# Fitting a nanobody to a minor tail protein

The target is a minor tail protein, or possibly one domain of it: MTILAKFEKQPADVQDYNIDYNEWLAGLEDTAPGPATPTNMRVVAEAGITVDRYTLVQGVATVWLSGGTDGQSYKVTVTVTTVGGRTKQAEIKVKVKEY

The starting binder is a nanobody of 121 residues: QVQLVESGGGLVQAGGSLRLSCAASGRTDSIGYMGWFRQAPGKEREFVAVVDWDDGDTDYAHSVKGRFTISRDNAKNTVYLQMNSLKPEDTAVYYCAVILWGSSSLNPYYWGQGTQVTVSS

In silico complex, binder last:
């Protein structure tokens, strides 16, 4: 688990967050995954925040999040699998803050 | 934007200990994580340890769990790596890394210049 990120959102925001896997992919003799499928991309979020949808385009994972409680942080784990079957996990932490 | 200065590397016999330090300067108000990676000759850079700059949560590579401890001093913008029970396979250049808070896209990691750790038999 070598990809880490932190983001903020307000409780009412429905916001996309981008995770770029291309540095990892560039180090491989492998084919980057195509559009997101249950096989090549998995998104798991801690309870209290909602994963509305996700995409995978040209090595960039995009995850749409809604909800969360002011003052709380939530972990969202995003795992991408290459055509060759190699996986990389990113763990993002989303801090929910009302401004 | 962020400058990182590592120190504390050196030559040590197997079973010994070293403590690495990394001080951050510049845009330190946006630090999200600080951590350590290492690169042995002929190998790719690999994750070693990370600390969440806000809540202090830590994570470790499996190969160093129980032997290495990462810690932070937020007042000094400094992260430490206590390395105990060192093995020859721990020999590498150790790099400090900073991951900044992002808005909706991942920021790149910021890297120090590295400090050599050599563990002899």
């Amino acid at each position: 688990m070598t990809i880490l990120a932190k983001f903020e959102k307000q409780p009412a925001d429905v916001q996309d967050y981008n995770i770029d896997y291309n540095e990892w992919l560039a180090g491989l003799e492998d084919t980057a995954p195509g559009p997101a499928t249950p096989t090549n991309m998995r998104v798991v979020a801690e309870a209290g925040i909602t994963v509305d949808r996700y995409t995978l385009v040209q090595g960039v994972a995009t995850v749409w999040l809604s909800g969360g409680t002011d003052g709380q942080s939530y972990k969202v784990t995003v795992t991408v699998t290459t055509v060759g079957g190699r996986t990389k996990q990113a763990e993002i932490k989303v801090k929910v803050k009302e401004y | 934007q962020v400058q990182l200065v590592e120190s504390g590397g050196g030559l040590v016999q197997a079973g010994g200990s070293l403590r690495l330090s990394c001080a951050a300067s510049g845009r330190t108000d946006s630090i999200g994580y600080m951590g350590w990676f290492r690169q042995a000759p002929g190998k790719e850079r690999e994750f070693v340890a990370v600390v969440d700059w806000d809540d202090g949560d830590t994570d470790y590579a499996h190969s160093v769990k129980g032997r290495f401890t990462i810690s932070r001093d937020n007042a000094k913008n400094t992260v430490y790596l206590q390395m105990n029970s060192l093995k020859p396979e721990d020999t590498a250049v150790y790099y400090c890394a900073v991951i900044l808070w992002g808005s909706s896209s991942l920021n790149p990691y910021y890297w120090g210049q590295g400090t050599q750790v050599t563990v002899s038999s």

Residues are numbered sequentially along each chain, not by an antibody scheme. All structures and binding outcomes here are computational estimates, and none has been measured.

The nanobody sits against the strand near the target's N-terminus. Binder Y33, V50 and I99 surround target L4, while CDR2's D52, D54 and D55 form salt bridges with target K6 and K93. In CDR3, G102 pairs backbone to backbone with target K6, and S104 and L106 do likewise with target N18.

Each mutant is compared with the reference, the best design so far. Swapped residues are always the binder's, and the partners named for them are the target's.

## CDR1 and the strand around K6

The first mutant is G32→I, at a CDR1 glycine whose backbone hydrogen-bonds to K6. It comes out far behind in the prediction, with no reliable placement on the target. Isoleucine branches right beside the backbone and may be too bulky here.

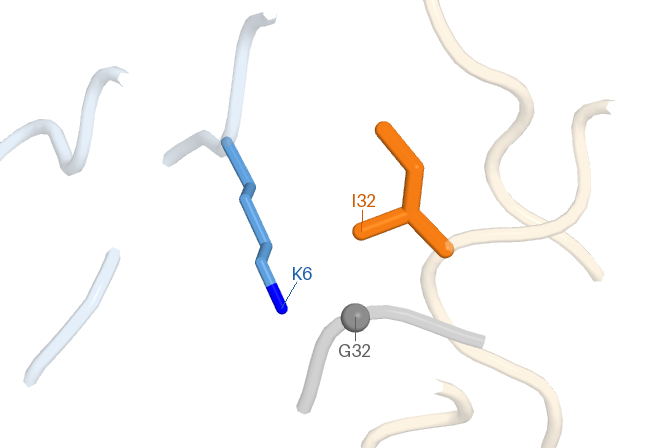
G32→I beside target K6, with the old side chain gray, the new one orange and target residues blue. In every panel, a dashed line is a polar contact in that particular model; only those that persist from model to model count as bonds in the text.

G32→T puts a smaller, polar side chain at the same K6 contact. The prediction leaves it behind, again without a dependable pose. Its hydroxyl may soften the penalty, but threonine is branched too.

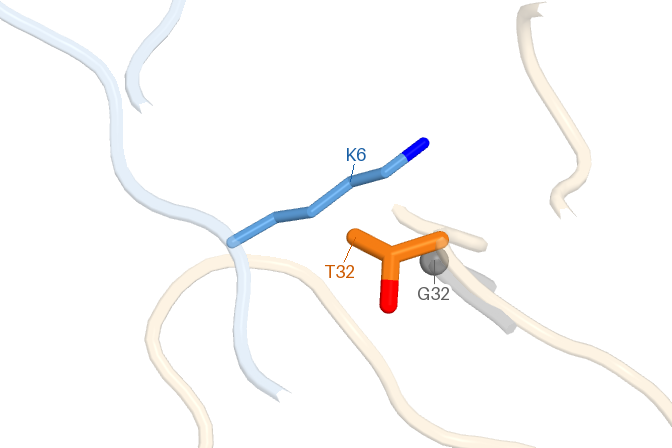
G32→T beside target K6.

G32→V tries threonine's shape in hydrocarbon form next to K6. This mutant falls far behind, and its predicted position is uncertain. Together, these swaps suggest that the site tolerates branching near the backbone poorly.

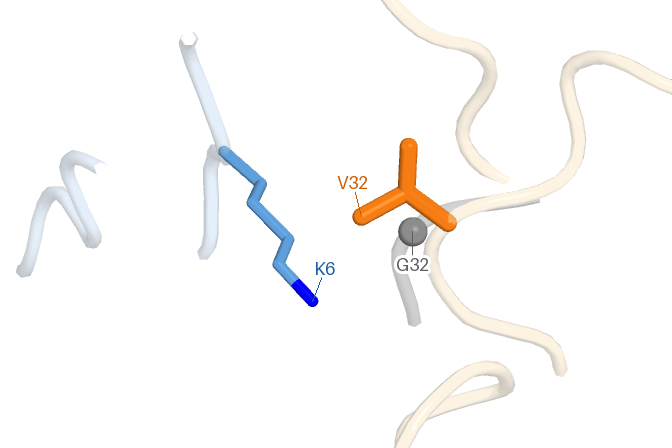
G32→V beside target K6.

The next mutant combines G32→Q, Y33→L, S105→Q and L106→G. G32 bonds to K6, Y33 rests on L4 and K6, S105 grazes F7 and N18, and L106 pairs with N18's backbone. The prediction puts it far behind and cannot dock it convincingly. Crowding at 32 could contribute, though no swap is isolated.

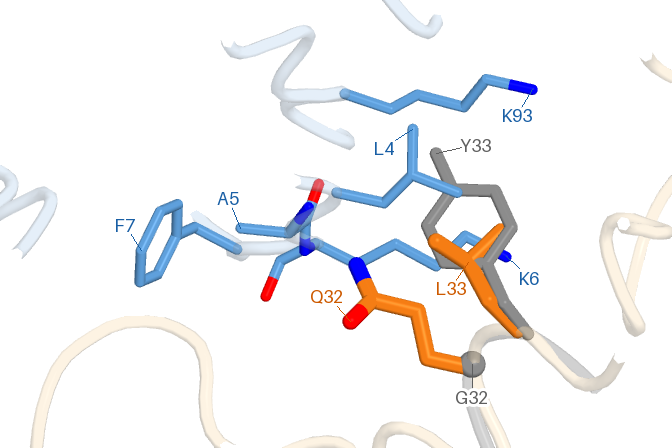
Y33→L and G32→Q, laid onto the earlier pose, near target L4, K6 and K93.

Y33→L now comes with D54→W, G102→Y and S103→R. Y33 covers L4 and K6, D54 and G102 hold K6 by charge and backbone respectively, and S103 brushes F7, E8 and Y17. The result is far behind in the prediction, with no settled pose. Disturbing so much around K6 is a plausible cause.

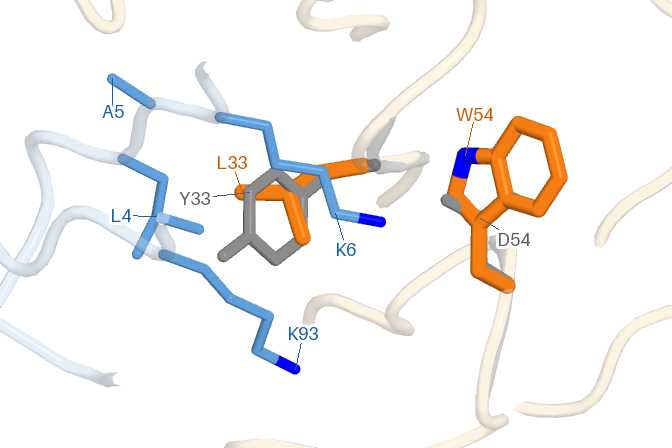
Y33→L and D54→W, laid onto the earlier pose, near target L4, K6 and K93.

## CDR3 along the target's strands

W101→I replaces a large CDR3 ring lying across K6, F7, E8 and K95. It comes out ahead in the prediction and becomes the reference. Isoleucine keeps the K6, F7 and E8 contacts, while binder D54 gains a salt bridge to K95, perhaps because the ring no longer stands in the way. Binder F47 also reaches M1, although G32 loses its hydrogen bond.

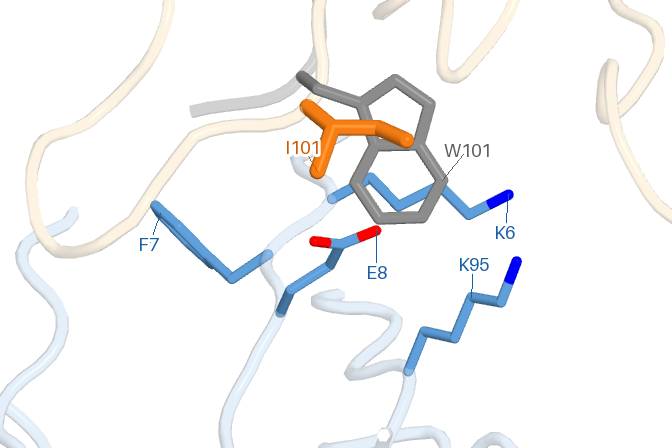
W101→I among target K6, F7, E8 and K95.

L106→G removes a side chain that, in this reference, leans on D20. The prediction comes out level, so leucine stays. Glycine makes no lasting contact, and binder D59 ends up near the like-charged target E91. The leucine's contact seems to be worth little.

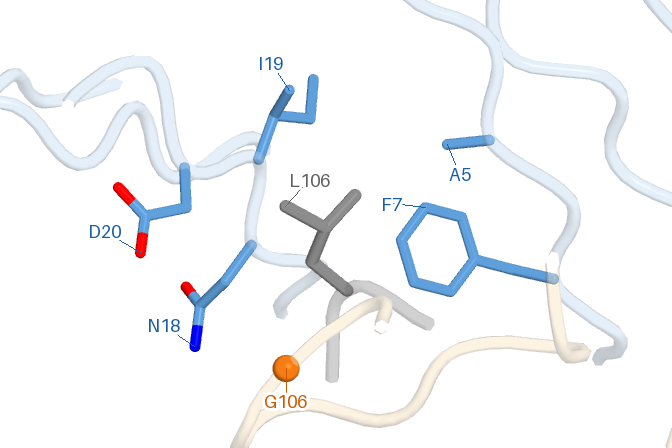
L106→G near target N18, I19 and D20.

L100→F enlarges a residue that only skims K6. This one moves ahead in the prediction and is carried forward with I101. Phenylalanine merely skims K6 too, so the contacts do not explain the gain. It might help support the loop's shape.

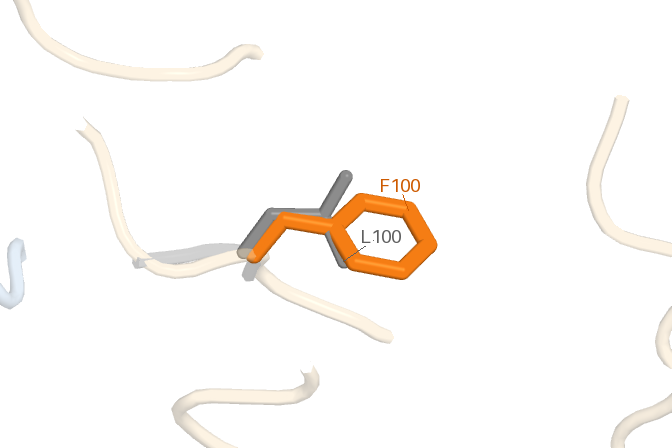
L100→F, with no target residue close enough to draw.

## The CDR2 aspartates and neighbouring loops

G32→A, D54→S, S104→I and L106→A arrive together. In the current reference, G32 grazes K6, D54 bridges to K95, and S104 and L106 pair with N18's backbone, with L106 also nestled against I3, A5 and I19. The mutant comes out behind in the prediction.

A32 now rests on K6, S54 hydrogen-bonds to it, and I104 reaches Q15. The N18 pairing survives and binder Y109 gains a bond to T2, but the K95 bridge goes, as do the leucine's side-chain contacts and binder D52's packing against K93. Losing the charge pair may matter, though the swaps cannot be separated.

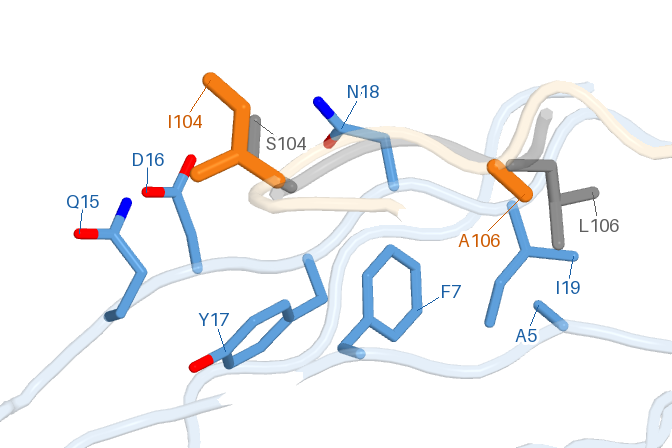
L106→A and S104→I near target A5, Q15, N18 and I19.

D57→Q neutralizes a CDR2 aspartate that forms a salt bridge with K75. The prediction places it behind. Glutamine hydrogen-bonds to K93 instead, and binder L106 slips off I19. On this lysine-rich patch, a neutral hydrogen bond is probably a weaker substitute for a charge pair.

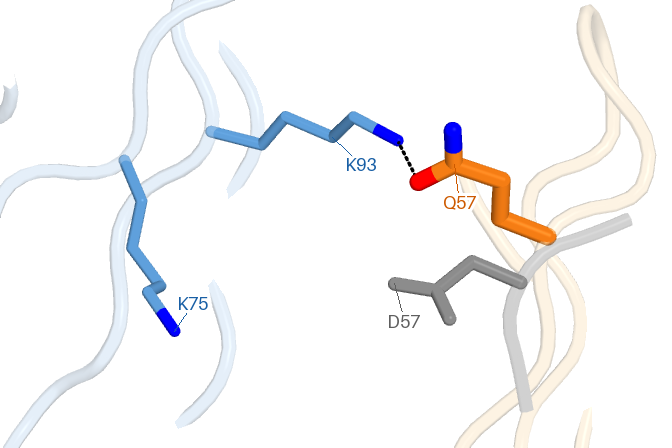
D57→Q with target K75 and K93.

Larger side chains go in with Y33→W, G102→W, S104→Y and S105→L. Y33 touches K6, G102 and S104 pair with the backbones of K6 and N18, and S105 brushes F7 and N18. The mutant lands far behind, with no trustworthy predicted pose. The added bulk may keep the backbones from meeting.

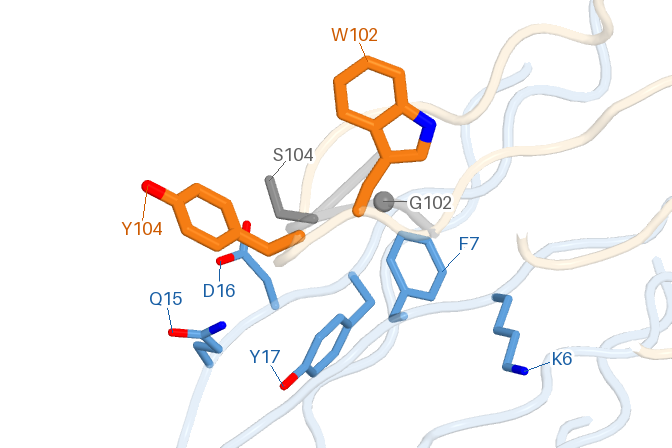
S104→Y and G102→W near target K6, F7, Q15 and Y17.

Another mutant makes G32→S, Y33→F, G102→D and S105→D. The first three positions all meet K6, and S105 lies lightly against F7 and N18. It trails far behind in the prediction and finds no clear placement. Acid is evidently not enough near a lysine, and giving 102 a side chain is one suspect.

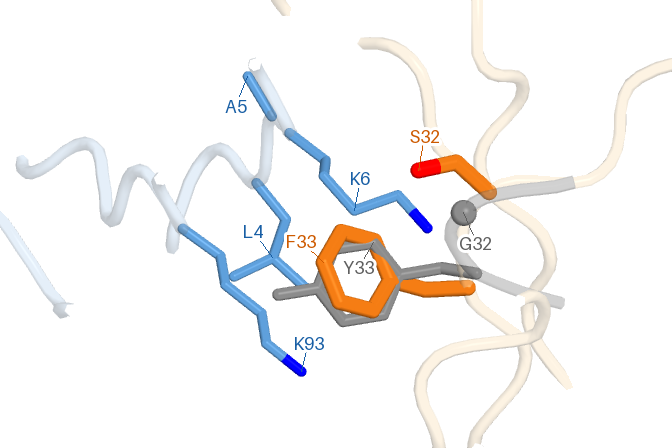
Y33→F and G32→S near target L4, A5, K6 and K93.

## The CDR3 backbone and the pocket around it

L106→G returns in the F100 background, where leucine touches I3, A5 and I19 and pairs with N18. Again the prediction is a tie, and the reference stands. Glycine keeps the N18 backbone bond, and binder S103 gains a hydrogen bond to Q15. Even a well-surrounded side chain can apparently be dispensable.

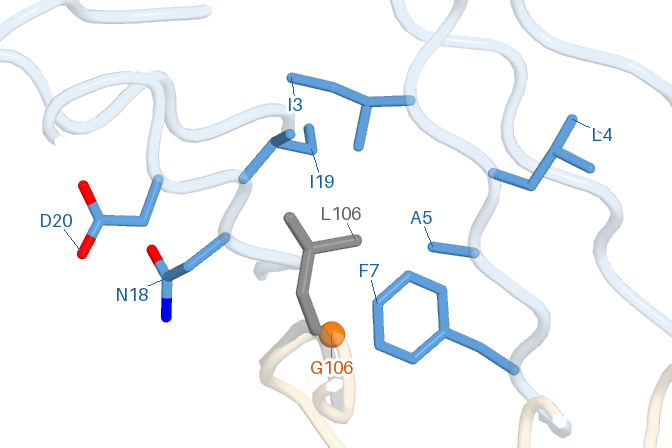
L106→G among target I3, A5, N18 and I19.

Next come D54→N, I101→L, S105→K and Y109→L. D54 bridges to K95, I101 lies along K6, F7 and E8, S105 grazes F7 and N18, and Y109 bonds to L4's backbone. The prediction drops far behind and gives no reliable pose. Removing an acid while adding a lysine may suit this positively charged surface poorly.

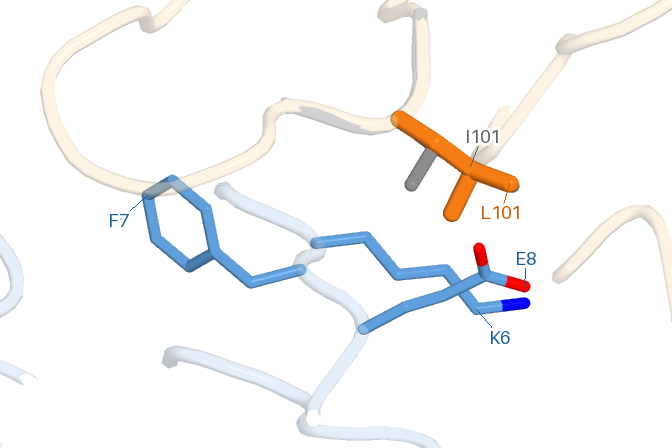
I101→L beside target K6, F7 and E8.

G102→F changes only the glycine that pairs with K6's backbone. It comes out far behind in the prediction. That bond survives, but binder S104 loses its pairing with N18, I101 leaves E8, and D57 loses K75. The ring probably pushes the surrounding interface out of place, which would fit the earlier mutants with a side chain here.

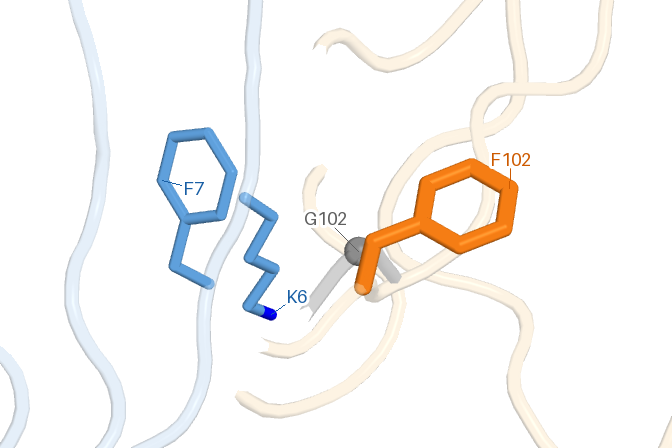
G102→F beside target K6 and F7.

Y33→P, V50→P, I99→F and L106→P form the next mutant. Y33 touches K6, V50 and I99 flank L4, and L106 sits against I3, A5 and I19 while pairing with N18. The prediction sets it far behind, its pose unresolved. Proline restricts the backbone and lacks an amide hydrogen, so the fold or the pairing may suffer.

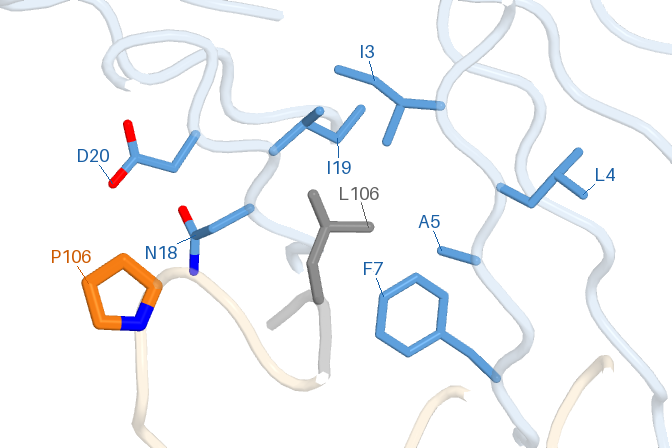
L106→P, laid onto the earlier pose, near target I3, A5, N18 and I19.

G32→Q is then combined with V50→I, D57→Y and S103→I. G32 skims K6, V50 touches L4, D57 bridges to K75, and S103 brushes F7 and Y17. This mutant also ends up far behind in the prediction, with no credible docking. Bulk at 32 and a lost charge at 57 both echo earlier single swaps, though neither is proven responsible.

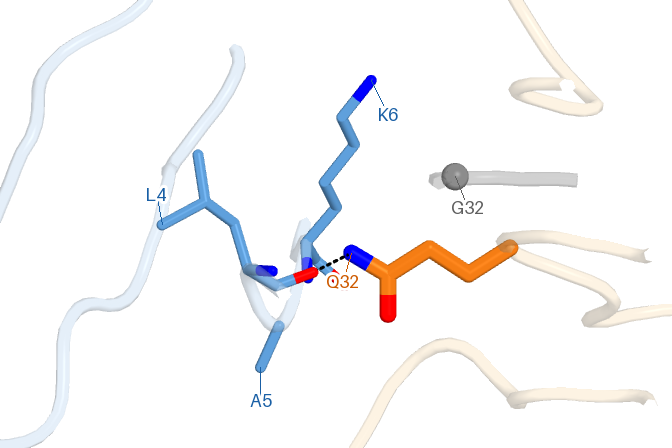
G32→Q near target L4, A5 and K6.

G32→A and L106→G are joined by P108→W and Y109→D. G32 skims K6, L106 meets I3, A5, I19 and N18, P108 has no lasting partner, and Y109 bonds to L4's backbone. The mutant comes out far ahead in the prediction and becomes the reference.

A32 both rests on K6 and hydrogen-bonds to it through the backbone, and W108 lies against M1. G106 only brushes I3 and D20, and D109 has no steady partner. Binder S104 shifts its backbone pairing from N18 to D20, still touching N18. Binder D54 presses against K95, while D52's packing on K93 and D57's bridge to K75 are lost. A more flexible CDR3 may settle into a new register with tryptophan covering the methionine, but no swap can take individual credit.

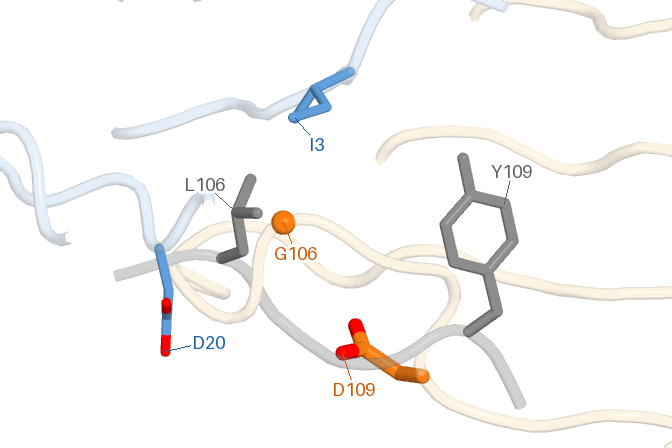
L106→G and Y109→D near target I3 and D20, with the old binder laid onto the new pose.

## What this target wants

That last mutant is the best overall, far ahead of the start in the prediction and with a confidently modelled interface. It carries G32→A, L100→F, W101→I, L106→G, P108→W and Y109→D: QVQLVESGGGLVQAGGSLRLSCAASGRTDSIAYMGWFRQAPGKEREFVAVVDWDDGDTDYAHSVKGRFTISRDNAKNTVYLQMNSLKPEDTAVYYCAVIFIGSSSGNWDYWGQGTQVTVSS

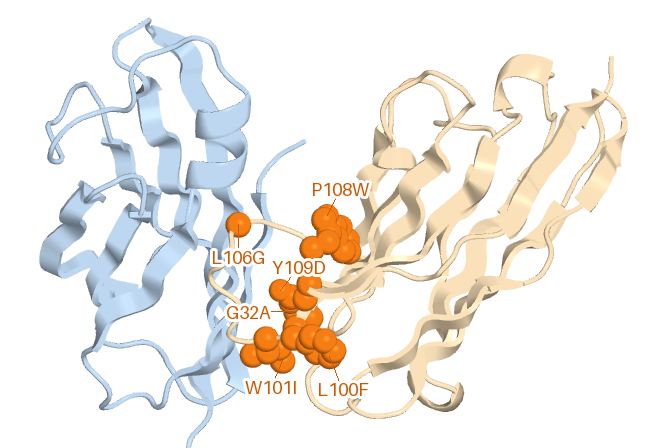
The final complex, with the target pale blue, the binder pale orange and the side chains changed from the start as orange spheres.

The predictions favor a nonpolar cover for target M1 and L4, supplied by binder Y33, F47, V50, I99 and W108. They favor acids at binder 52, 54 and 55, facing target K6, K93 and K95. Aspartate at 57 beats glutamine, although its salt bridge is absent from the final model.

Along the target's strands, they favor letting the backbones meet: glycine at binder 102 against K6, isoleucine rather than tryptophan at 101, and S104 paired with D20, while N107 hydrogen-bonds to target E23. Binder 32 suits glycine or alanine, 106 can do without a side chain, and phenylalanine is preferred to leucine at 100 for reasons the contacts leave open.

The changes to avoid, by these predictions, are branched side chains at 32, bulk at 102 and neutralizing the CDR2 acids.